A nanobody against this site on a TfoX C-terminal domain-containing protein faces a mixed chemical problem. The surface is largely helical, with acidic and basic side chains interspersed among hydrophobic ones, and covering it means displacing water from both charged and nonpolar groups.

Target sequence: MGELCKLHNIGNKLETQLNEVGIETVEQLKRIGSKQAWLDIKAIDNSACINRLCAIEGAIQGIRWHSLSNEIKSELREFYNTVK

Starting nanobody: QVQLQESGGGLVQPGSSLRLSCAASGFYFEYAFMAWVRQAPGKGPEWVSSINGYNGETWYATSVKGRFSISRDNPSKTLYLQMNSLRPEDSAVYYCARATAKLEDTDYKYRGQGTQVTVSS

Predicted structure:
């Protein structure tokens, strides 16, 4: 169990994928941001869905992903639809 | 496909300034963590500076802090490095790269062909 699993929304599978793309610490995750982290995971796992993107953003903000504001959820949806 | 092309290098005297540019295509530049890396002849690569995609926060190697400034223009998909107070030891090929989240990493999968900067009297 690494550092990222201690954040909200990040379980063993998501932590493993973040580690695979070179993100091992909370500081690194906050540095790269949810959108680029998700894009990196999508490149190694085509099944990455919008829920995983929201999970990462919530983790960065320190909240459960379902508590993200409607504005943030809408922004993430637009990003997802553009890059998916 | 990811493409990065550096420009703006040249031969200058010590104390001069140069501005490097990097044109990016083939990926979502506006979200990418980007870096400048340099390599002098006979030496290994050295990380210079990084900038993230979502809020523009920047990081610098100690050897260039206060003299170099990284910036980006997302609409034009262009990364910049403003280099002031250049010294002979700054002479190197400068590469723009799509960086990993690990600062000071120099082993990037995606980087350009580089632009030569030579500081000599």
């Amino acid at each position: 169990m690494g550092e990222l699993c201690k954040l909200h929304n990040i379980g063993n599978k998501l932590e493993t994928q973040l580690n695979e793309v070179g993100i091992e610490t909370v500081e690194q995750l906050k540095r790269i941001g949810s959108k680029q982290a998700w894009l990196d995971i999508k490149a190694i796992d085509n099944s990455a869905c919008i829920n995983r993107l929201c999970a990462i953003e919530g983790a960065i903000q320190g909240i459960r992903w379902h508590s993200l504001s409607n504005e943030i959820k809408s922004e993430l949806r637009e990003f997802y639809n553009t890059v998916k | 496909q990811v493409q990065l092309q550096e420009s703006g290098g040249g031969l200058v005297q010590p104390g001069s300034s140069l501005r490097l540019s990097c044109a990016a295509s083939g990926f979502y530049f506006e979200y990418a963590f980007m870096a400048w890396v340099r390599q002098a002849p006979g030496k290994g690569p050295e990380w210079v500076s990084s900038i993230n995609g979502y809020n523009g926060e920047t990081w610098y190697a100690t050897s260039v802090k206060g003299r170099f400034s990284i910036s980006r223009d997302n609409p034009s998909k262009t990364l910049y490095l403003q280099m002031n107070s250049l010294r002979p030891e700054d002479s190197a090929v400068y590469y723009c790269a799509r960086a990993t989240a690990k600062l000071e990493d120099t082993d990037y999968k995606y980087r350009g062909q580089g632009t030569q900067v030579t500081v000599s009297s």

Every structure and change in binding here is computed by a predictive model, not measured. Numbering is sequential along each chain, with no antibody scheme. Substitutions are all in the binder, and each variant is built on the running best and compared with it.

## Variant 1: F33→L

In CDR1, F33 rests against the target's R31. With F33→L on the binder, predicted binding rises over the starting design. Leucine keeps that contact, so I suspect it simply fits the space better than the ring. This becomes the running best.

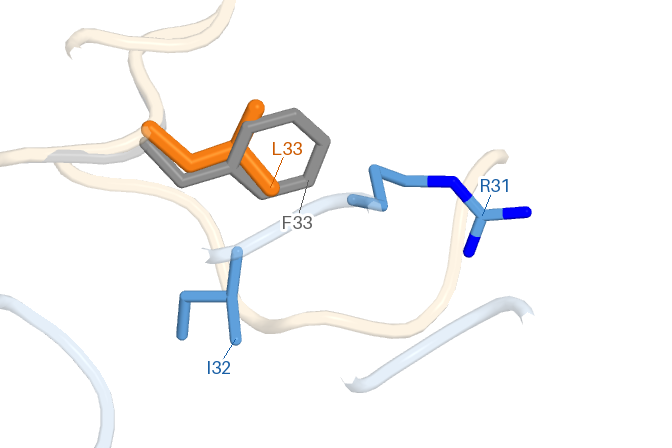
F33→L beside target R31 and I32, with the old side chain gray, the new one orange and target residues blue. Each close-up shows one of several predicted models, with close polar atoms joined by dashes; the text follows the consensus of the predictions, so the two can differ.

## Variant 2: W59→A

W59, in CDR2, also lies against target R31. The W59→A variant is predicted to perform far worse than the running best. Alanine makes no lasting contact, and binder Y54 leaves target I32. The arginine probably needs a broad face to lie on. W59 stays.

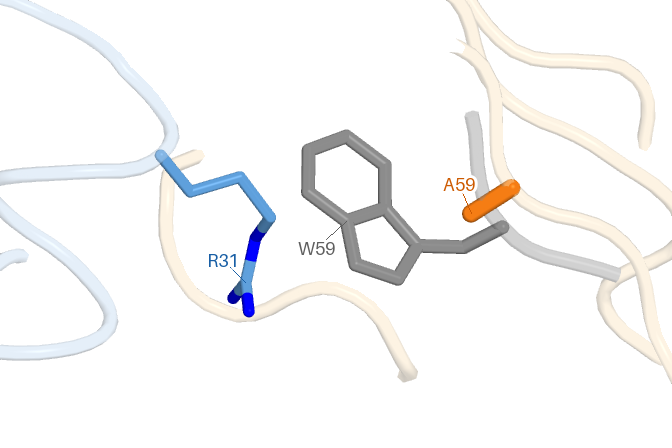
W59→A beside target R31.

## Variant 3: Y28→H and T100→N

Y28 in CDR1 touches target L39 and V83, while T100 in CDR3 has no steady partner on the target. Predicted affinity for the double variant goes up. H28 keeps the same neighbours and N100 remains unengaged. Elsewhere, binder L33 reaches target I32, and binder Y54 trades I32 for I60 and a hydrogen bond to E57. The loops may settle better, but I cannot credit either substitution alone. Both carry forward.

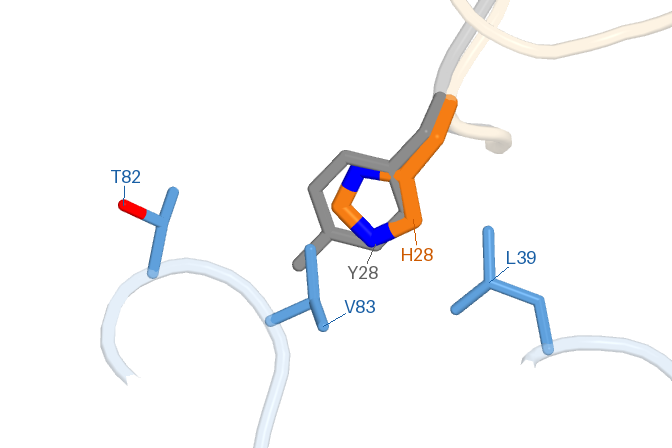
Y28→H with target L39, T82 and V83.

## Variant 4: L103→D

L103 in CDR3 leans on target R31. The way I see it, L103→D is a large loss for predicted binding, and it is dropped. No reliable pose emerges. Although aspartate could pair with arginine, this position probably needs nonpolar bulk against the arginine's carbon chain.

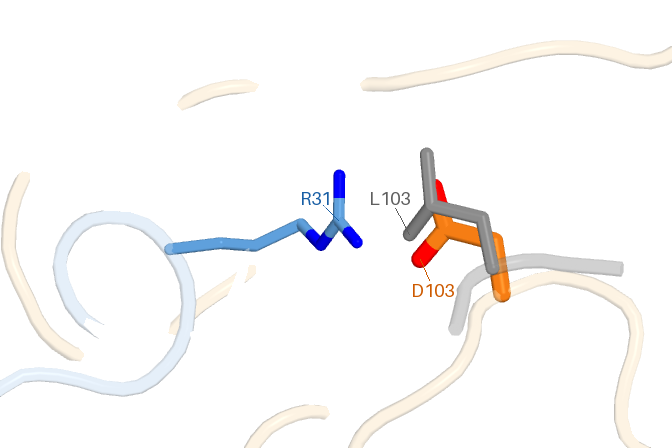
L103→D beside target R31.

## Variant 5: N52→D

N52 in CDR2 hydrogen-bonds to the backbone of target R31. The computed result for N52→D is much weaker binding, so N52 stays. The binder cannot be placed with confidence. The amide likely donates its hydrogen bond to a carbonyl oxygen, which a carboxylate of the same size cannot do.

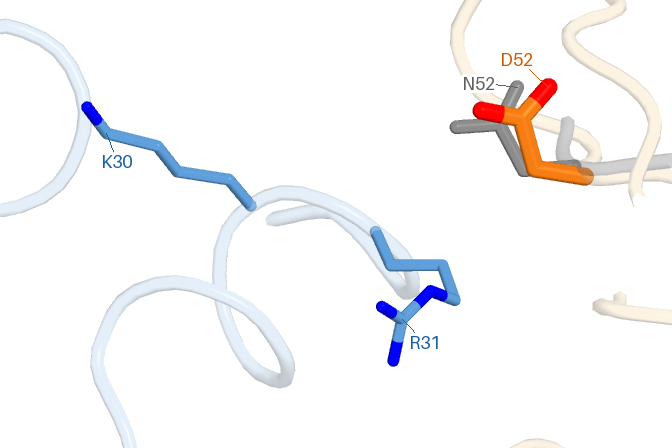
N52→D near target K30 and R31.

## Variant 6: Y54→R

Y54 in CDR2 contacts target G33, E57 and I60, with a hydrogen bond to E57. Putting Y54→R on the binder raises predicted binding. Arginine keeps G33, gives up I60 and forms a salt bridge with E57, which plausibly outweighs the lost packing. This is the new running best.

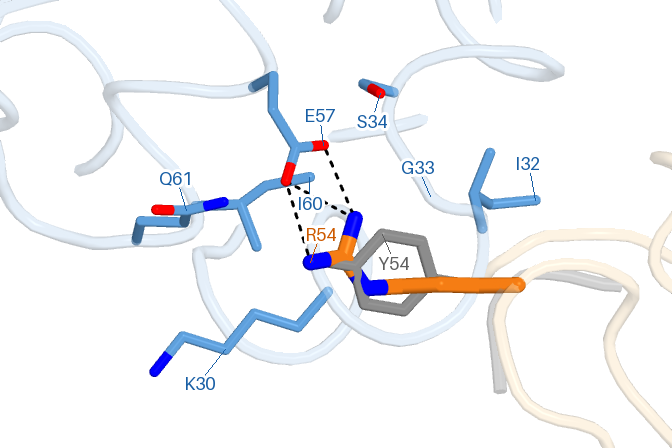
Y54→R among target residues including G33, E57 and I60.

## Variant 7: N52→Y and R54→L

In CDR2, N52 holds the backbone of target R31, while R54 meets G33 and E57. Against the target, this variant is expected to perform far worse, and neither substitution is kept. There is no trustworthy pose. Losing both the amide and the charge could be responsible, though their effects cannot be separated.

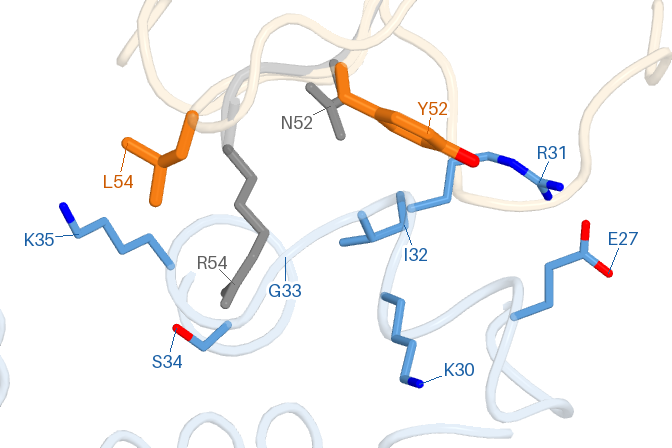
N52→Y and R54→L laid onto the earlier design's pose, near target K30, R31, I32 and G33.

## Variant 8: K102→Y

K102 in CDR3 only grazes target Q28 and R31. Predicted affinity for K102→Y falls sharply, so lysine stays. Yet tyrosine lies against target G22 and Q28 and hydrogen-bonds to E24. These added contacts do not explain the loss.

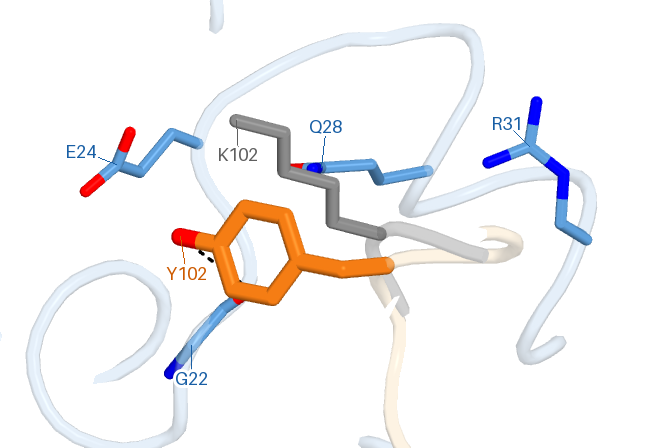
K102→Y with target G22, E24, Q28 and R31.

## Variant 9: R98→N

R98 in CDR3 brushes target D40. I read R98→N as a non-event for predicted binding. Asparagine has no persistent target contact, suggesting that the glancing charge pair contributes little. The running best keeps R98.

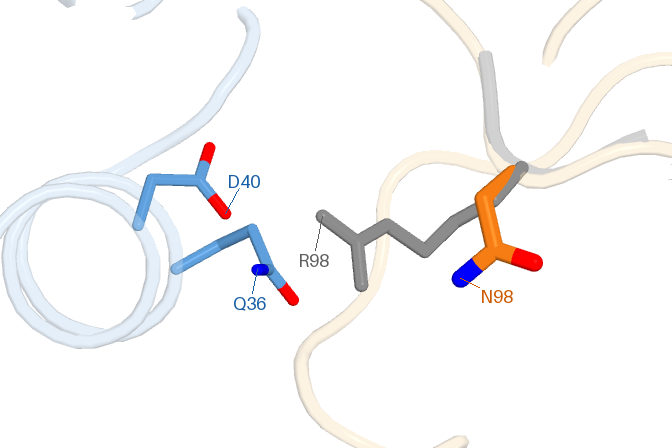
R98→N near target Q36 and D40.

## Variant 10: R54→Y and L103→I

R54 in CDR2 engages target G33 and E57, and L103 in CDR3 flanks R31. Computed binding for the pair is far weaker, and both are discarded. Y54 touches G33 and hydrogen-bonds to E57, but I103 comes away from the target. Binder A101 also loses Q28, I32 and its backbone hydrogen bond to R31. Isoleucine's branch near the backbone may disturb CDR3, although undoing the earlier gain at 54 probably costs something too.

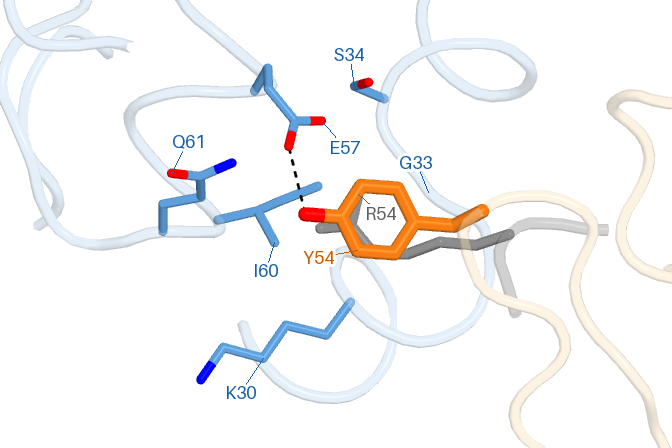
R54→Y among target residues including G33, E57 and I60.

## Variant 11: R54→P

Here R54, with its contact on target G33 and salt bridge to E57, changes alone. R54→P leaves predicted binding about level. Proline sits against target I32 instead, so nonpolar contact or a stiffer loop may make up for the salt bridge. R54 is retained.

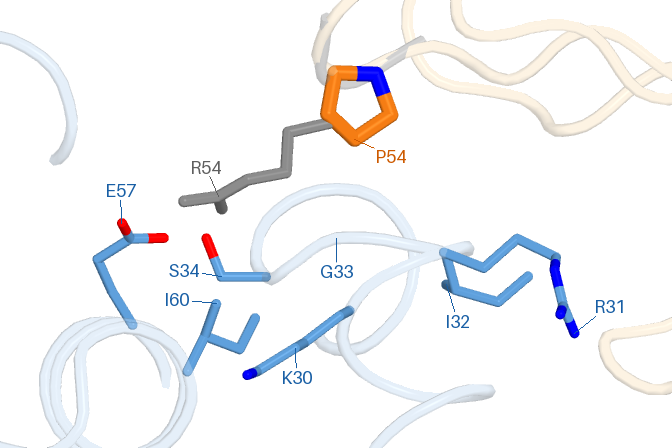
R54→P near target I32, G33 and E57.

## Variant 12: K102→E

Back in CDR3, K102 makes only marginal contact with target Q28 and R31. The K102→E variant is predicted to perform on par with the running best. Glutamate hydrogen-bonds to Q28, and binder A32 gains a backbone hydrogen bond to target Q36. The sign of the charge seems unimportant here, and K102 stays.

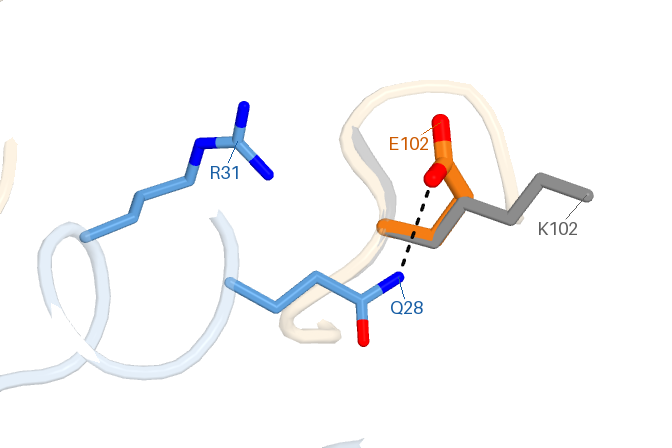
K102→E beside target Q28 and R31.

## Variant 13: N55→T

N55 in CDR2 has no consistent contact with the target. Predicted affinity for N55→T drops steeply, and it is set aside. Threonine makes none either, but neighbouring R54 loses target G33. Asparagine may support a turn that a β-branched residue adopts poorly.

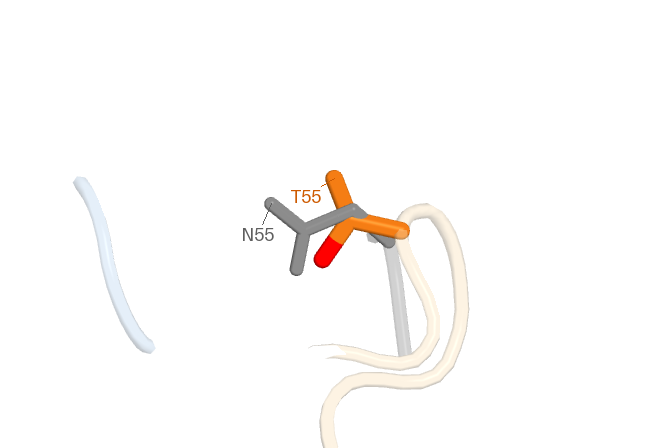
N55→T, with no target residue close enough to draw.

## Variant 14: L33→V

L33 in CDR1 nestles against target R31 and I32. To my eye, L33→V is a major loss for modelled binding, so leucine stays. The pose is uncertain. Taken with the phenylalanine result, this suggests a narrow size window, with valine too short and the ring somewhat bulky.

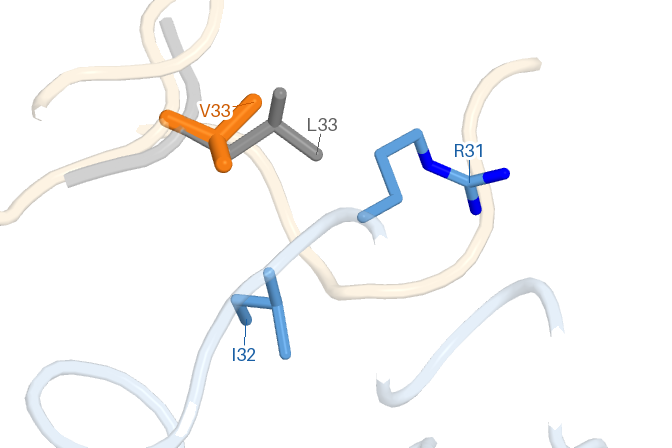
L33→V beside target R31 and I32.

## Variant 15: N52→Q

This substitution lengthens the CDR2 amide that bonds to the backbone of target R31. For N52→Q, computed binding is far weaker, and N52 remains. Glutamine bonds to the backbones of target K30 and R31, but binder R54 leaves G33 and sits near the target's similarly charged K35. The extra methylene probably pushes the loop out of place.

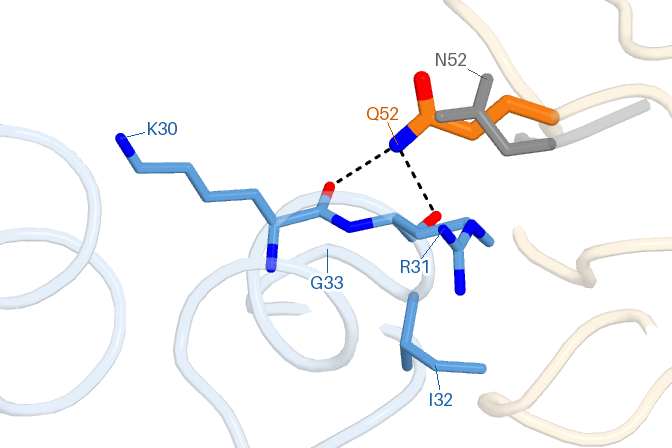
N52→Q with target K30, R31, I32 and G33.

## Variant 16: R54→Y and T106→D

R54 in CDR2 contacts target G33 and E57, whereas T106 in CDR3 has no regular target partner. With both substitutions on the binder, predicted binding is far down, and neither is kept. Without a dependable pose or a separate test of T106→D, I cannot apportion the loss.

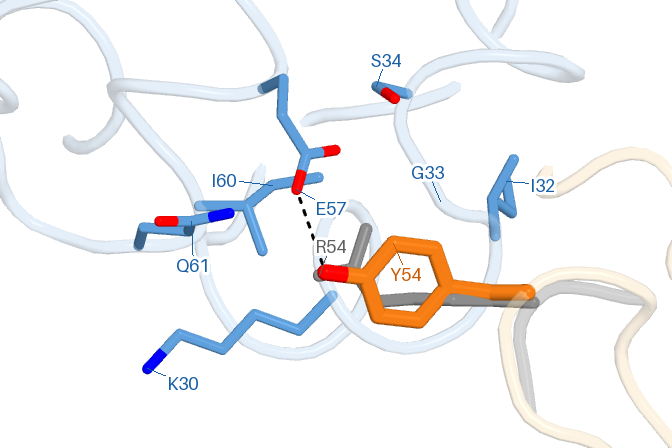
R54→Y near target G33, E57 and I60.

## Variant 17: T106→G

Now T106, which does not steadily touch the target, changes alone. The T106→G variant is predicted to fare much worse, so threonine stays. Glycine is likewise unengaged, but binder L33 loses target R31 and I32, and binder A101 loses I32. Threonine may brace the loops in a way that flexible glycine cannot.

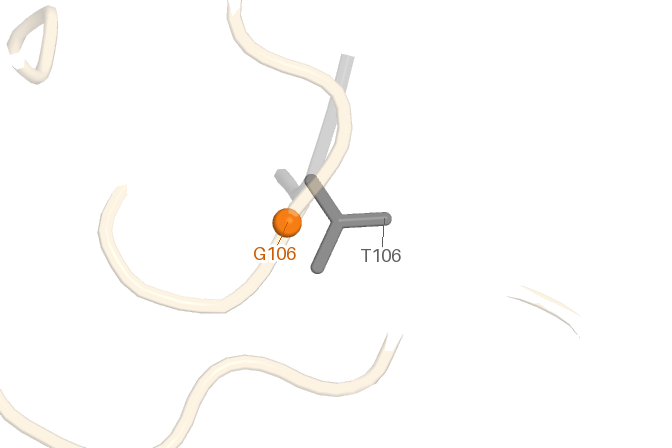
T106→G, with no target residue near enough to show.

## Variant 18: W59→Y

W59 in CDR2 sets its ring against target R31. Predicted affinity for W59→Y stays about the same. Tyrosine preserves the contact that alanine loses, suggesting that either aromatic face will serve. The running best keeps W59.

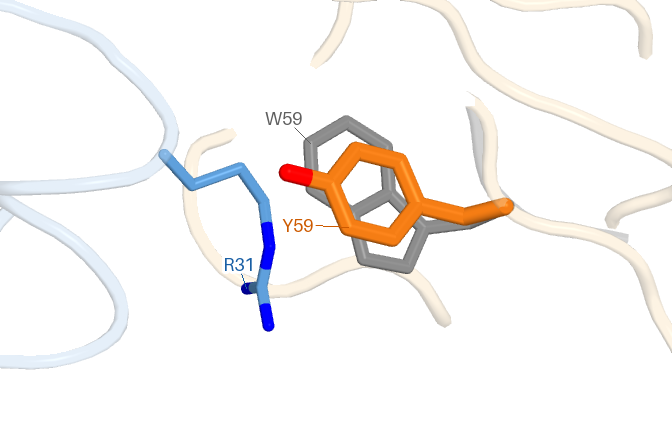
W59→Y beside target R31.

## The overall picture

The best design is variant 6, which carries Y28→H, F33→L, Y54→R and T100→N. Its interface is confidently modelled, and its predicted binding is far better than that of the start.

Final sequence: QVQLQESGGGLVQPGSSLRLSCAASGFHFEYALMAWVRQAPGKGPEWVSSINGRNGETWYATSVKGRFSISRDNPSKTLYLQMNSLRPEDSAVYYCARANAKLEDTDYKYRGQGTQVTVSS

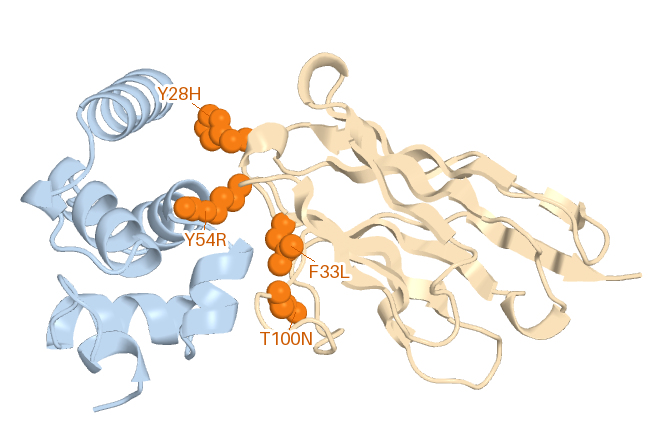
The final complex, with the target pale blue, the binder pale orange and side chains that differ from the start as orange spheres.

The predictions favor a binder that surrounds target R31. That means leucine at binder positions 33 and 103, tryptophan or tyrosine at 59, and asparagine at 52 for the target's backbone. Binder A101 adds a backbone hydrogen bond to R31 and fits against Q28 and I32. Binder H28 and Y31 cover the hydrophobic patch of target L39, F79 and V83, although neither Y31 nor A101 is varied here. At binder position 54, arginine paired with target E57 is favored over tyrosine, and proline does about as well as arginine.

The predictions disfavor shortening binder residue 33, removing the ring at 59, making 52 or 103 acidic, lengthening the amide at 52, and placing tyrosine at 102. They also favor keeping N55 and T106, which have no steady hold on the target but appear to position the residues that do.